A minibinder against a bacterial DNA polymerase beta domain protein

The target, a region of a bacterial DNA polymerase beta domain protein: MTPSIESDPILRAFLERIASVRPLIKRIVLFGSRARGTHRSDSDYDVLLVVSRKDDALLDVLYDAVMDVLLEHGRLVSLKVFPEREFSRLQSLRSPFMEHVNREGVLIG

The starting binder, a helical protein of 93 residues: MSEEEREREEELLAEAASFALKLIARKLRSGDLERARRYARKMAKFLRKQEERGISLPSVVDNFTILQRHFSSPEDREPDPELLEALRKFLGE

Co-folded model of the target and the binder:
Amino acid sequence: MTPSIESDPILRAFLERIASVRPLIKRIVLFGSRARGTHRSDSDYDVLLVVSRKDDALLDVLYDAVMDVLLEHGRLVSLKVFPEREFSRLQSLRSPFMEHVNREGVLIG
Amino acid sequence: MSEEEREREEELLAEAASFALKLIARKLRSGDLERARRYARKMAKFLRKQEERGISLPSVVDNFTILQRHFSSPEDREPDPELLEALRKFLGE
């Protein structure tokens, strides 16, 4: 993880607000323009989460964090949430989305 | 800031705020009125902050105004049909 990504206040705020469910999250991956370094200052944060199980209680915490960061900092953390089994299946299919994530994604948690 | 840069920021803020409205809509549809009300208060603060910067988000404000009619009533009031229809459009249903 690059120093600029590690110190990014938006990502830090998001990660802090999801700390209560961190044990249910297998991977947190930044992708898209911010992972590539081609972003504008106002670009979204594209974040992929691989989770044990995609249930309502987990999603509530995740989207509470998205809402708080959005309204406090003016930046959107755009989530892609996959159960571990589904993520593994998508990787085996080598979808264009998964090739993009594998090539340029940055593990941030 | 150039006019093109300002217009782009306004578009991004409108898209982000519309996403926040979808989150509020999801909570209203699921019956979580406490979270919906909390998010609506944060949205109102966000929109006031943008107005102070001279940024207008008219479609967001129109839809949020519909939501605000519900939050001026007792907390356990169910959303009216007009609000529910607007929420379904945001959710893509």

The site centres on a helical stretch of the target. Tyr63, Val66, Met67, Leu70 and Leu71 form a largely nonpolar surface there, extended by Leu76 in an adjoining loop. The acidic Asp56, Asp60, Asp64 and Asp68 lie along the same stretch, and a separate loop presents Arg40, Asp42, Ser43 and Asp44. The binder meets this site with its first two helices.

Nothing here is measured: the structures, and every effect on binding, come from computational prediction. Each design is made by mutating the template, the best binder so far, and is compared with it. The starting binder is the first template.

Design 1. Lys27→His replaces a lysine in the binder's first helix that forms a salt bridge with the target's Asp60. The mutation leaves the predicted hold on the target looser than the template's. No reliable binding arrangement emerges, so the histidine's contacts are unknown. Being shorter and mostly uncharged, it is probably a poor substitute in the salt bridge. Lys27 stays.

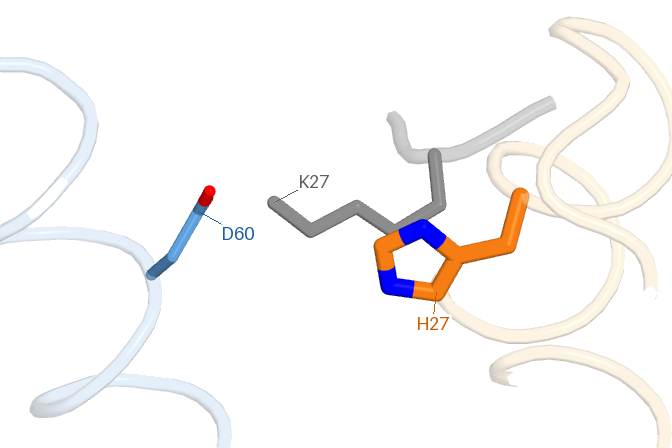
Lys27→His beside the target's Asp60, with the old side chain in gray, the new one in orange and target residues in blue. In every panel, a dashed line is a polar contact in that particular model; the text goes by what most predictions agree on, which may be fewer bonds.

Design 2. Arg35→Tyr/Lys42→Glu alters the second helix, where Arg35 pairs with the target's Asp60 and Asp64, and Lys42 pairs with its Asp68 and rests on its Leu71. In terms of predicted binding, this is a step backward, and the binder cannot be placed with confidence. Removing positive charges and adding a negative one plausibly suits this acidic surface badly, though the two effects cannot be separated. Neither mutation is kept.

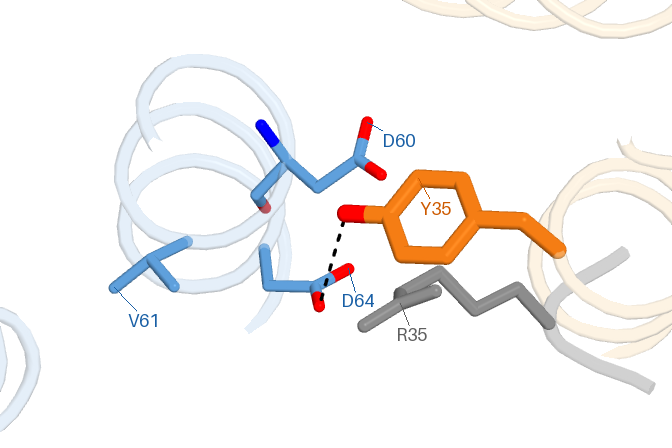
Arg35→Tyr with the target's Asp60, Val61 and Asp64.

Design 3. Arg8→Asp reverses a charge early in the first helix, close to the target's similarly charged Arg40. In this variant, the modelled interaction with the target is preserved. The short aspartate only grazes Arg40 and forms no salt bridge, which suggests that the original repulsion costs little. The template stands.

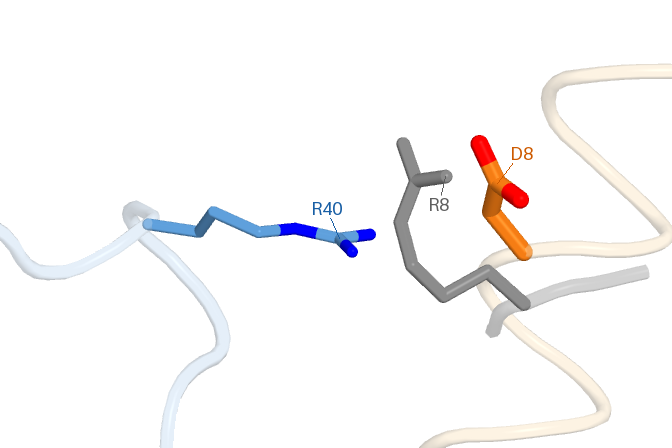
Arg8→Asp near the target's Arg40.

Design 4. Phe19→Gln exchanges a first-helix aromatic ring, which lies against the target's Tyr63 and Leu76, for a polar amide. Predicted affinity turns out essentially unchanged. The glutamine keeps the contact with Leu76 but not with Tyr63, and the binder shifts on the target. That shift may compensate for the missing ring. Phe19 is retained.

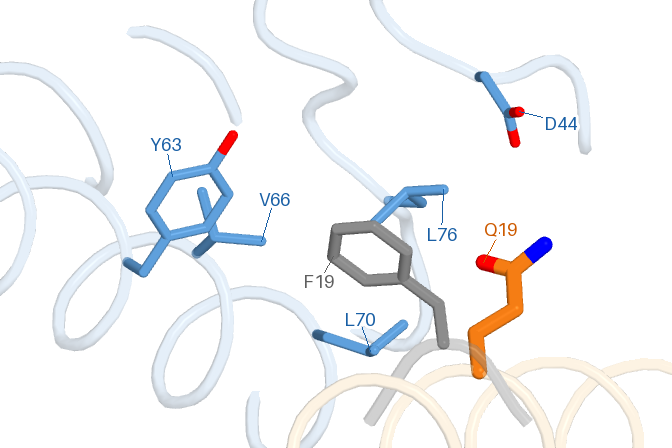
Phe19→Gln among the target's Asp44, Tyr63, Val66, Leu70 and Leu76.

Design 5. Arg8→Gln neutralises the positive charge that faces the target's Arg40. The predicted verdict is an equivalent binder. The glutamine merely brushes the target's Arg40 and Asp42. With positive, negative and neutral residues faring alike, charge seems unimportant at this position, and the template is unchanged.

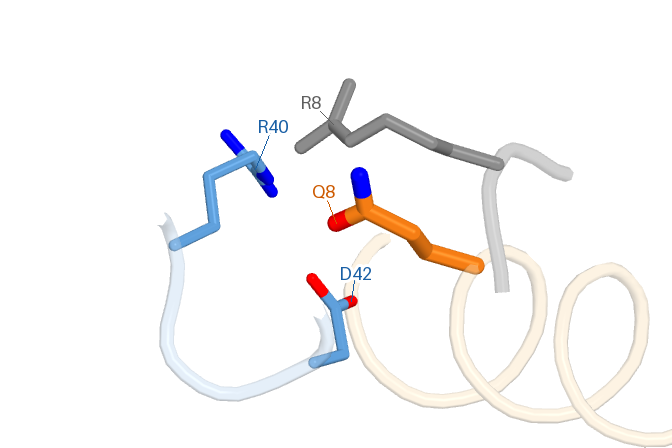
Arg8→Gln near the target's Arg40 and Asp42.

Design 6. Leu23→Pro replaces a first-helix leucine that rests on the target's Tyr63 and Met67. With it, the modelled complex seems just as tightly bound. Proline touches Tyr63 alone. The binder's Lys27 gains a salt bridge to the target's Asp64, while its Ala16 leaves the target's Leu70 and its Asp32 and Arg35 draw back from the target's Asp60. Proline usually strains a helix, but here gains and losses may cancel. It is not adopted.

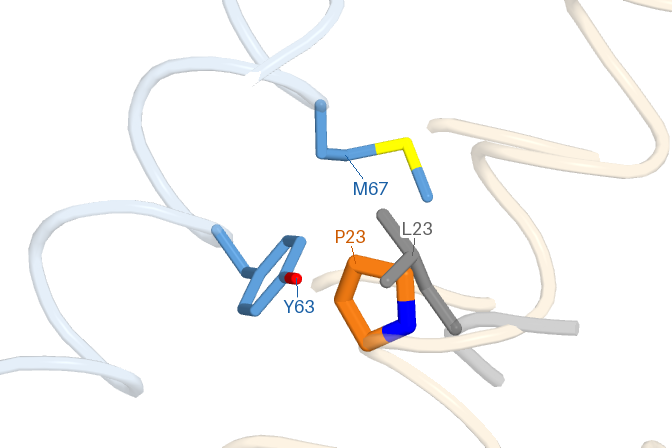
Leu23→Pro against the target's Tyr63 and Met67.

Design 7. Leu23→Val shortens the same leucine, the one lying on the target's Tyr63 and Met67. This leaves the predicted hold on the target far tighter. Valine touches only Met67, but its neighbours engage further: the binder's Phe19 reaches that methionine too, Arg26 hydrogen-bonds to the backbone of the target's Asp56, and Arg8 settles against the target's Asp42. The binder's acidic Asp32 moves away from the target's Asp60, at the price of Arg35's packing there and Arg38's salt bridge to the target's Asp64. A smaller side chain probably lets the helix seat better, and valine offers this without proline's backbone penalty. This design becomes the template.

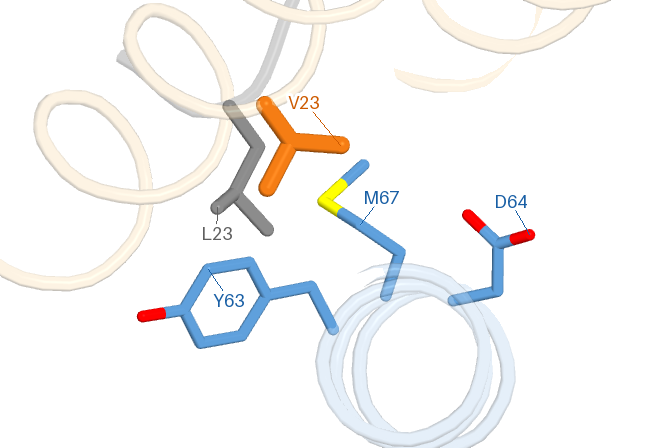
Leu23→Val with the target's Tyr63, Asp64 and Met67.

Design 8. Ala16→Lys lengthens a small first-helix residue that touches the target's Leu70. In terms of predicted binding, it is an improvement over the template. The lysine keeps that contact and hydrogen-bonds to the backbone of the target's Gly74, despite approaching the target's positive Arg75. The binder's Arg8 meanwhile trades its packing on the target's Asp42 for a hydrogen bond to neighbouring Ser43. The longer chain probably covers surface that alanine cannot reach. Lys16 joins Val23 in the template.

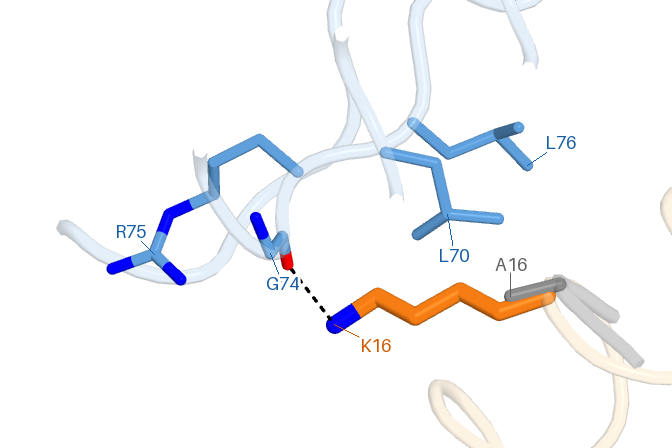
Ala16→Lys with the target's Leu70, Gly74, Arg75 and Leu76.

Design 9. Glu15→Leu removes a first-helix negative charge close to the target's Asp44. In this variant, the interaction is predicted to be preserved. The leucine makes only glancing contact with the target's Asp44 and Leu76, probably burying too little surface to matter, and relief of the repulsion brings no evident benefit. Glu15 stays.

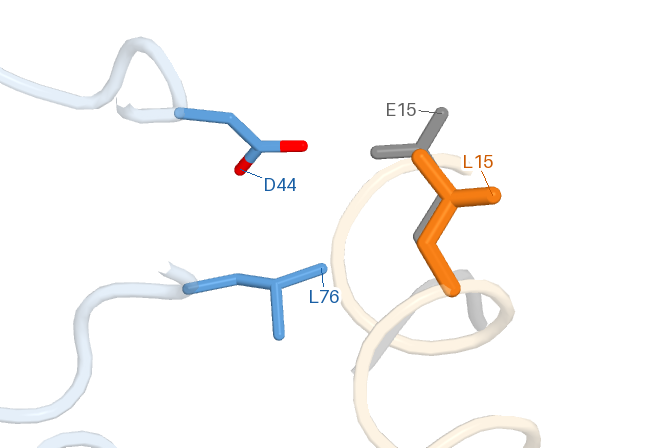
Glu15→Leu near the target's Asp44 and Leu76.

Design 10. Phe19→Ile replaces the ring that now lies against the target's Tyr63, Val66, Met67 and Leu76. Predicted affinity turns out much lower. Isoleucine retains only Leu76. The binder's Glu15 and Val23 pick up contacts with the target's Leu76 and Tyr63 respectively, but its Arg26 leaves Tyr63 and its Arg8 loses the bond to the target's Ser43. A compact branched chain apparently cannot span this patch. The earlier tolerance of glutamine suggests that the ring matters more once the helix has reseated. Phe19 stays.

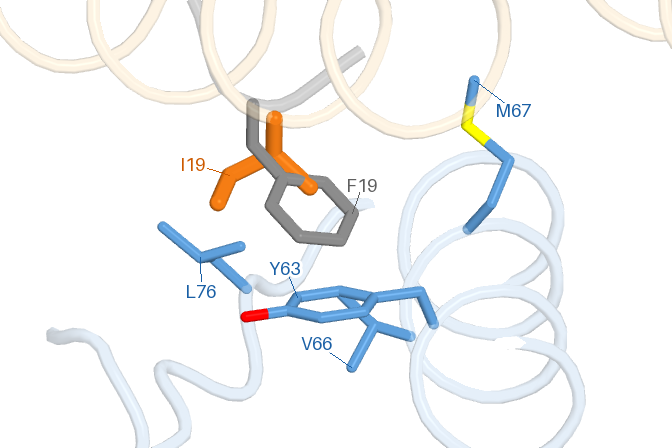
Phe19→Ile with the target's Tyr63, Val66, Met67 and Leu76.

Design 11. Arg8→Lys changes an arginine that in this template lies on the target's Arg40, pairs with Asp42 and hydrogen-bonds to Ser43. The computed verdict is an equivalent binder. Lysine gives up those polar bonds and scarcely reaches Arg40, so the bonds probably contribute little, as is common where water competes for them. The template stands.

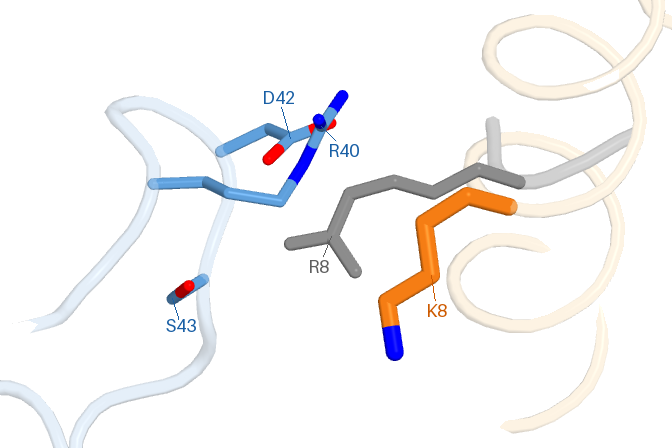
Arg8→Lys beside the target's Arg40, Asp42 and Ser43.

Design 12. Phe19→Leu/Arg26→His alters both the ring on the target's nonpolar patch and a first-helix arginine that pairs with the target's Asp56 and Asp60, bonds to the Asp56 backbone and leans on Tyr63. With these mutations, the modelled complex seems far more loosely bound, and no dependable arrangement is found. Leucine lacks the ring's breadth and histidine the arginine's reach and steady charge, so either or both could be responsible. Neither is kept.

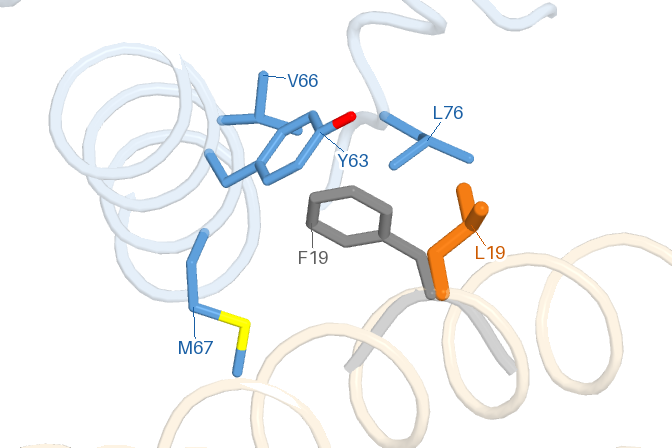
Phe19→Leu, laid onto the template's pose, with the target's Tyr63, Val66, Met67 and Leu76.

Design 13. Phe19→Met/Ala20→Leu replaces the same ring and enlarges the adjacent alanine, which sits against the target's Met67. The pair leaves the predicted hold much looser, with the binder's placement uncertain. Flexible methionine may be a poor stand-in for a flat ring, and leucine may crowd Met67, but this design cannot distinguish the two. The template is unchanged.

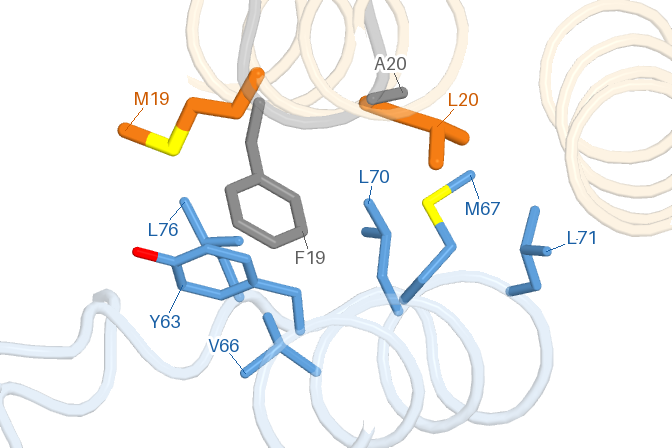
Phe19→Met/Ala20→Leu, laid onto the template's pose, with the target's Tyr63, Val66, Met67, Leu70, Leu71 and Leu76.

Design 14. Lys16→Met substitutes an uncharged chain for the lysine that lies on the target's Leu70 and bonds to the backbone of its Gly74, near Arg75. In terms of predicted binding, this is neither a gain nor a loss. Methionine rests on Leu70 and Arg75 without the hydrogen bond, and the binder's Arg8 lets go of the target's Ser43. Length, which lysine and methionine share, thus seems more important here than charge. Lys16 stays.

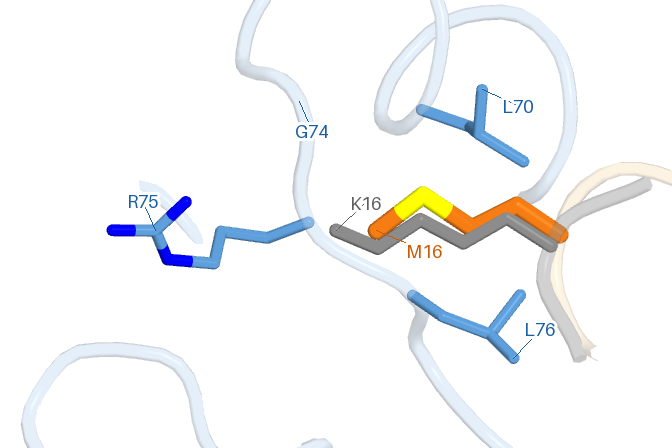
Lys16→Met with the target's Leu70, Gly74, Arg75 and Leu76.

Design 15. Arg26→Val/Arg35→Met removes the arginine that engages the target's Asp56, Asp60 and Tyr63, along with the second-helix arginine paired with its Asp64. In this variant, the predicted interaction is greatly weakened, and the binder finds no convincing position. Nonpolar side chains cannot replace salt bridges to these aspartates, which is the likely cause, although each arginine's share is unknown. Both arginines remain.

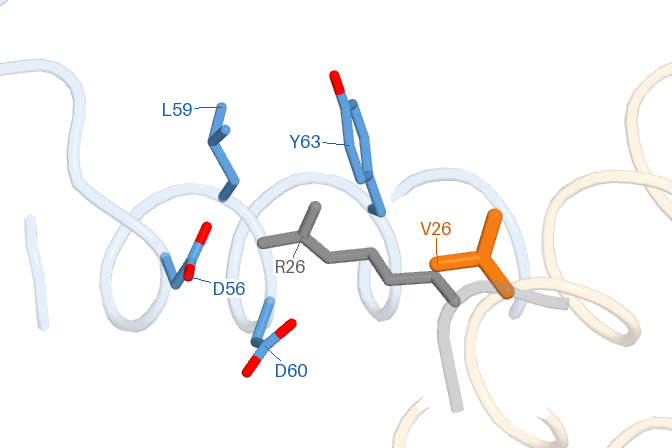
Arg26→Val, laid onto the template's pose, with the target's Asp56, Leu59, Asp60 and Tyr63.

Design 16. Lys27→Tyr replaces a lysine whose salt bridge now goes to the target's Asp64. Computed affinity turns out about the same. The tyrosine lies against the target's Asp60 and hydrogen-bonds to its backbone and to Asp64, while the binder's Val23 gains contact with the target's Tyr63. These contacts probably offset the lost charge, something the shorter histidine may have failed to do in the starting binder. Lys27 is retained.

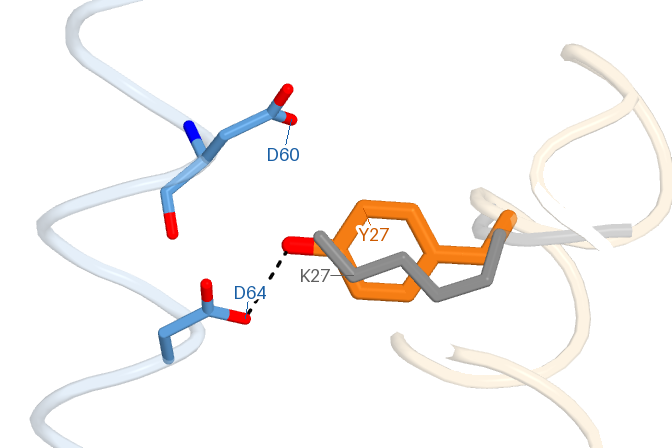
Lys27→Tyr with the target's Asp60 and Asp64.

Design 17. Val60→His changes a residue of the binder's third helix that has no lasting contact with the target. The predicted verdict is an equivalent binder. Histidine likewise stays clear of the target. The binder's Arg26 loses its hydrogen bond to the backbone of the target's Asp56 at no apparent cost, a distant change the contacts do not explain. The template stands.

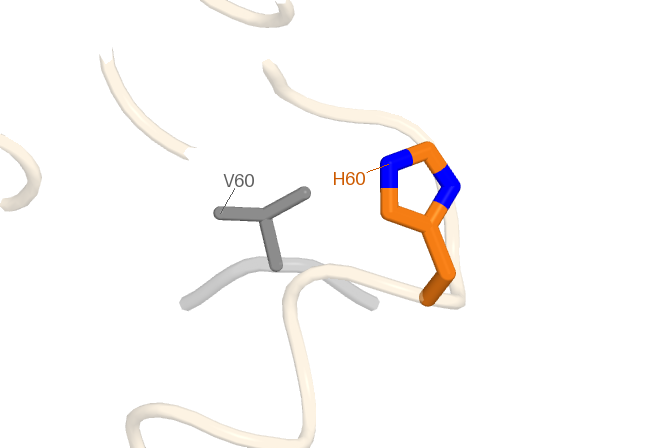
Val60→His, with the old binder laid onto the new pose and no target residue near enough to be drawn.

Design 18. Glu15→Lys reverses the negative charge next to the target's Asp44. With it, the modelled complex seems just as tightly bound. The lysine does form a salt bridge with Asp44, but an ion pair at the margin of an interface may barely repay the cost of shedding water. As with leucine here, the mutation is not carried forward.

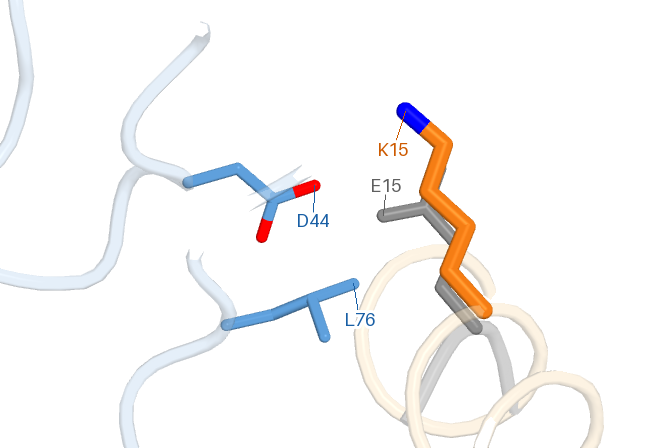
Glu15→Lys near the target's Asp44 and Leu76.

Design 19. Arg8→Tyr/Asn63→Ala replaces the arginine that meets the target's Arg40, Asp42 and Ser43, together with a third-helix asparagine that makes no steady contact with the target. The pair leaves the predicted hold tighter than the template's. Tyrosine lies against Arg40 without the old polar bonds, and the alanine remains out of contact. An aromatic ring can pack well on arginine, while alanine may stabilise the binder's own helix, but neither mutation is tested alone. Both enter the template.

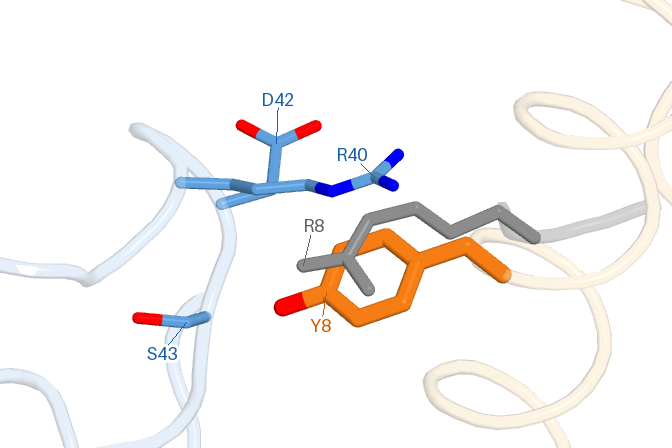
Arg8→Tyr beside the target's Arg40, Asp42 and Ser43.

Design 19 is the best overall. It carries Arg8→Tyr/Ala16→Lys/Leu23→Val/Asn63→Ala, its interface is modelled with confidence, and it is predicted to bind far better than the starting binder.

Its sequence: MSEEEREYEEELLAEKASFALKVIARKLRSGDLERARRYARKMAKFLRKQEERGISLPSVVDAFTILQRHFSSPEDREPDPELLEALRKFLGE

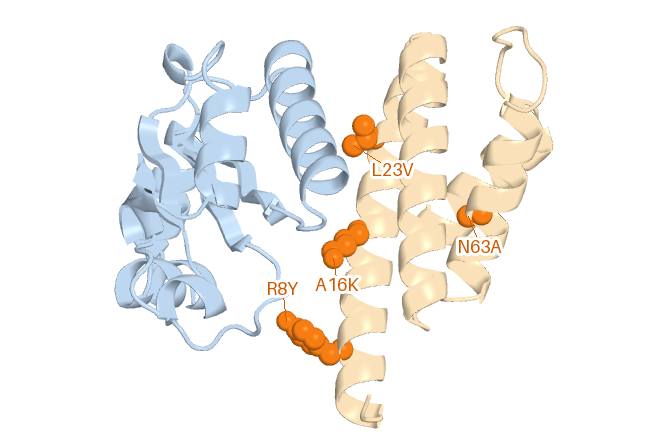
The final complex, with the target in pale blue, the binder in pale orange and side chains that differ from the start as orange spheres.

The predictions favor a binder that fits closely over the target's nonpolar patch. Phenylalanine at binder position 19 spans the target's Tyr63, Val66, Met67 and Leu76, with the binder's Ala20, Tyr39 and Met43 also covering Met67. Position 23 does best with the small valine, apparently by making room, since it has no steady contact of its own in the final model. Position 16 favors a long chain, lysine or methionine, over the target's Leu70.

Beside that patch, the predictions favor long, positive side chains facing the target's aspartates: Arg26 for Asp56 and Asp60, and Lys27 and Arg35 for Asp64. Tyrosine is an acceptable alternative at position 27, and the evidence for the arginines comes only from paired mutations. Charge matters little at binder positions 8 and 15, although tyrosine at 8, together with alanine at 63, is favored. The changes to avoid are loss of the ring at position 19 once the helix is well seated, histidine at 27, and wholesale removal of positive charge opposite the acidic stretch.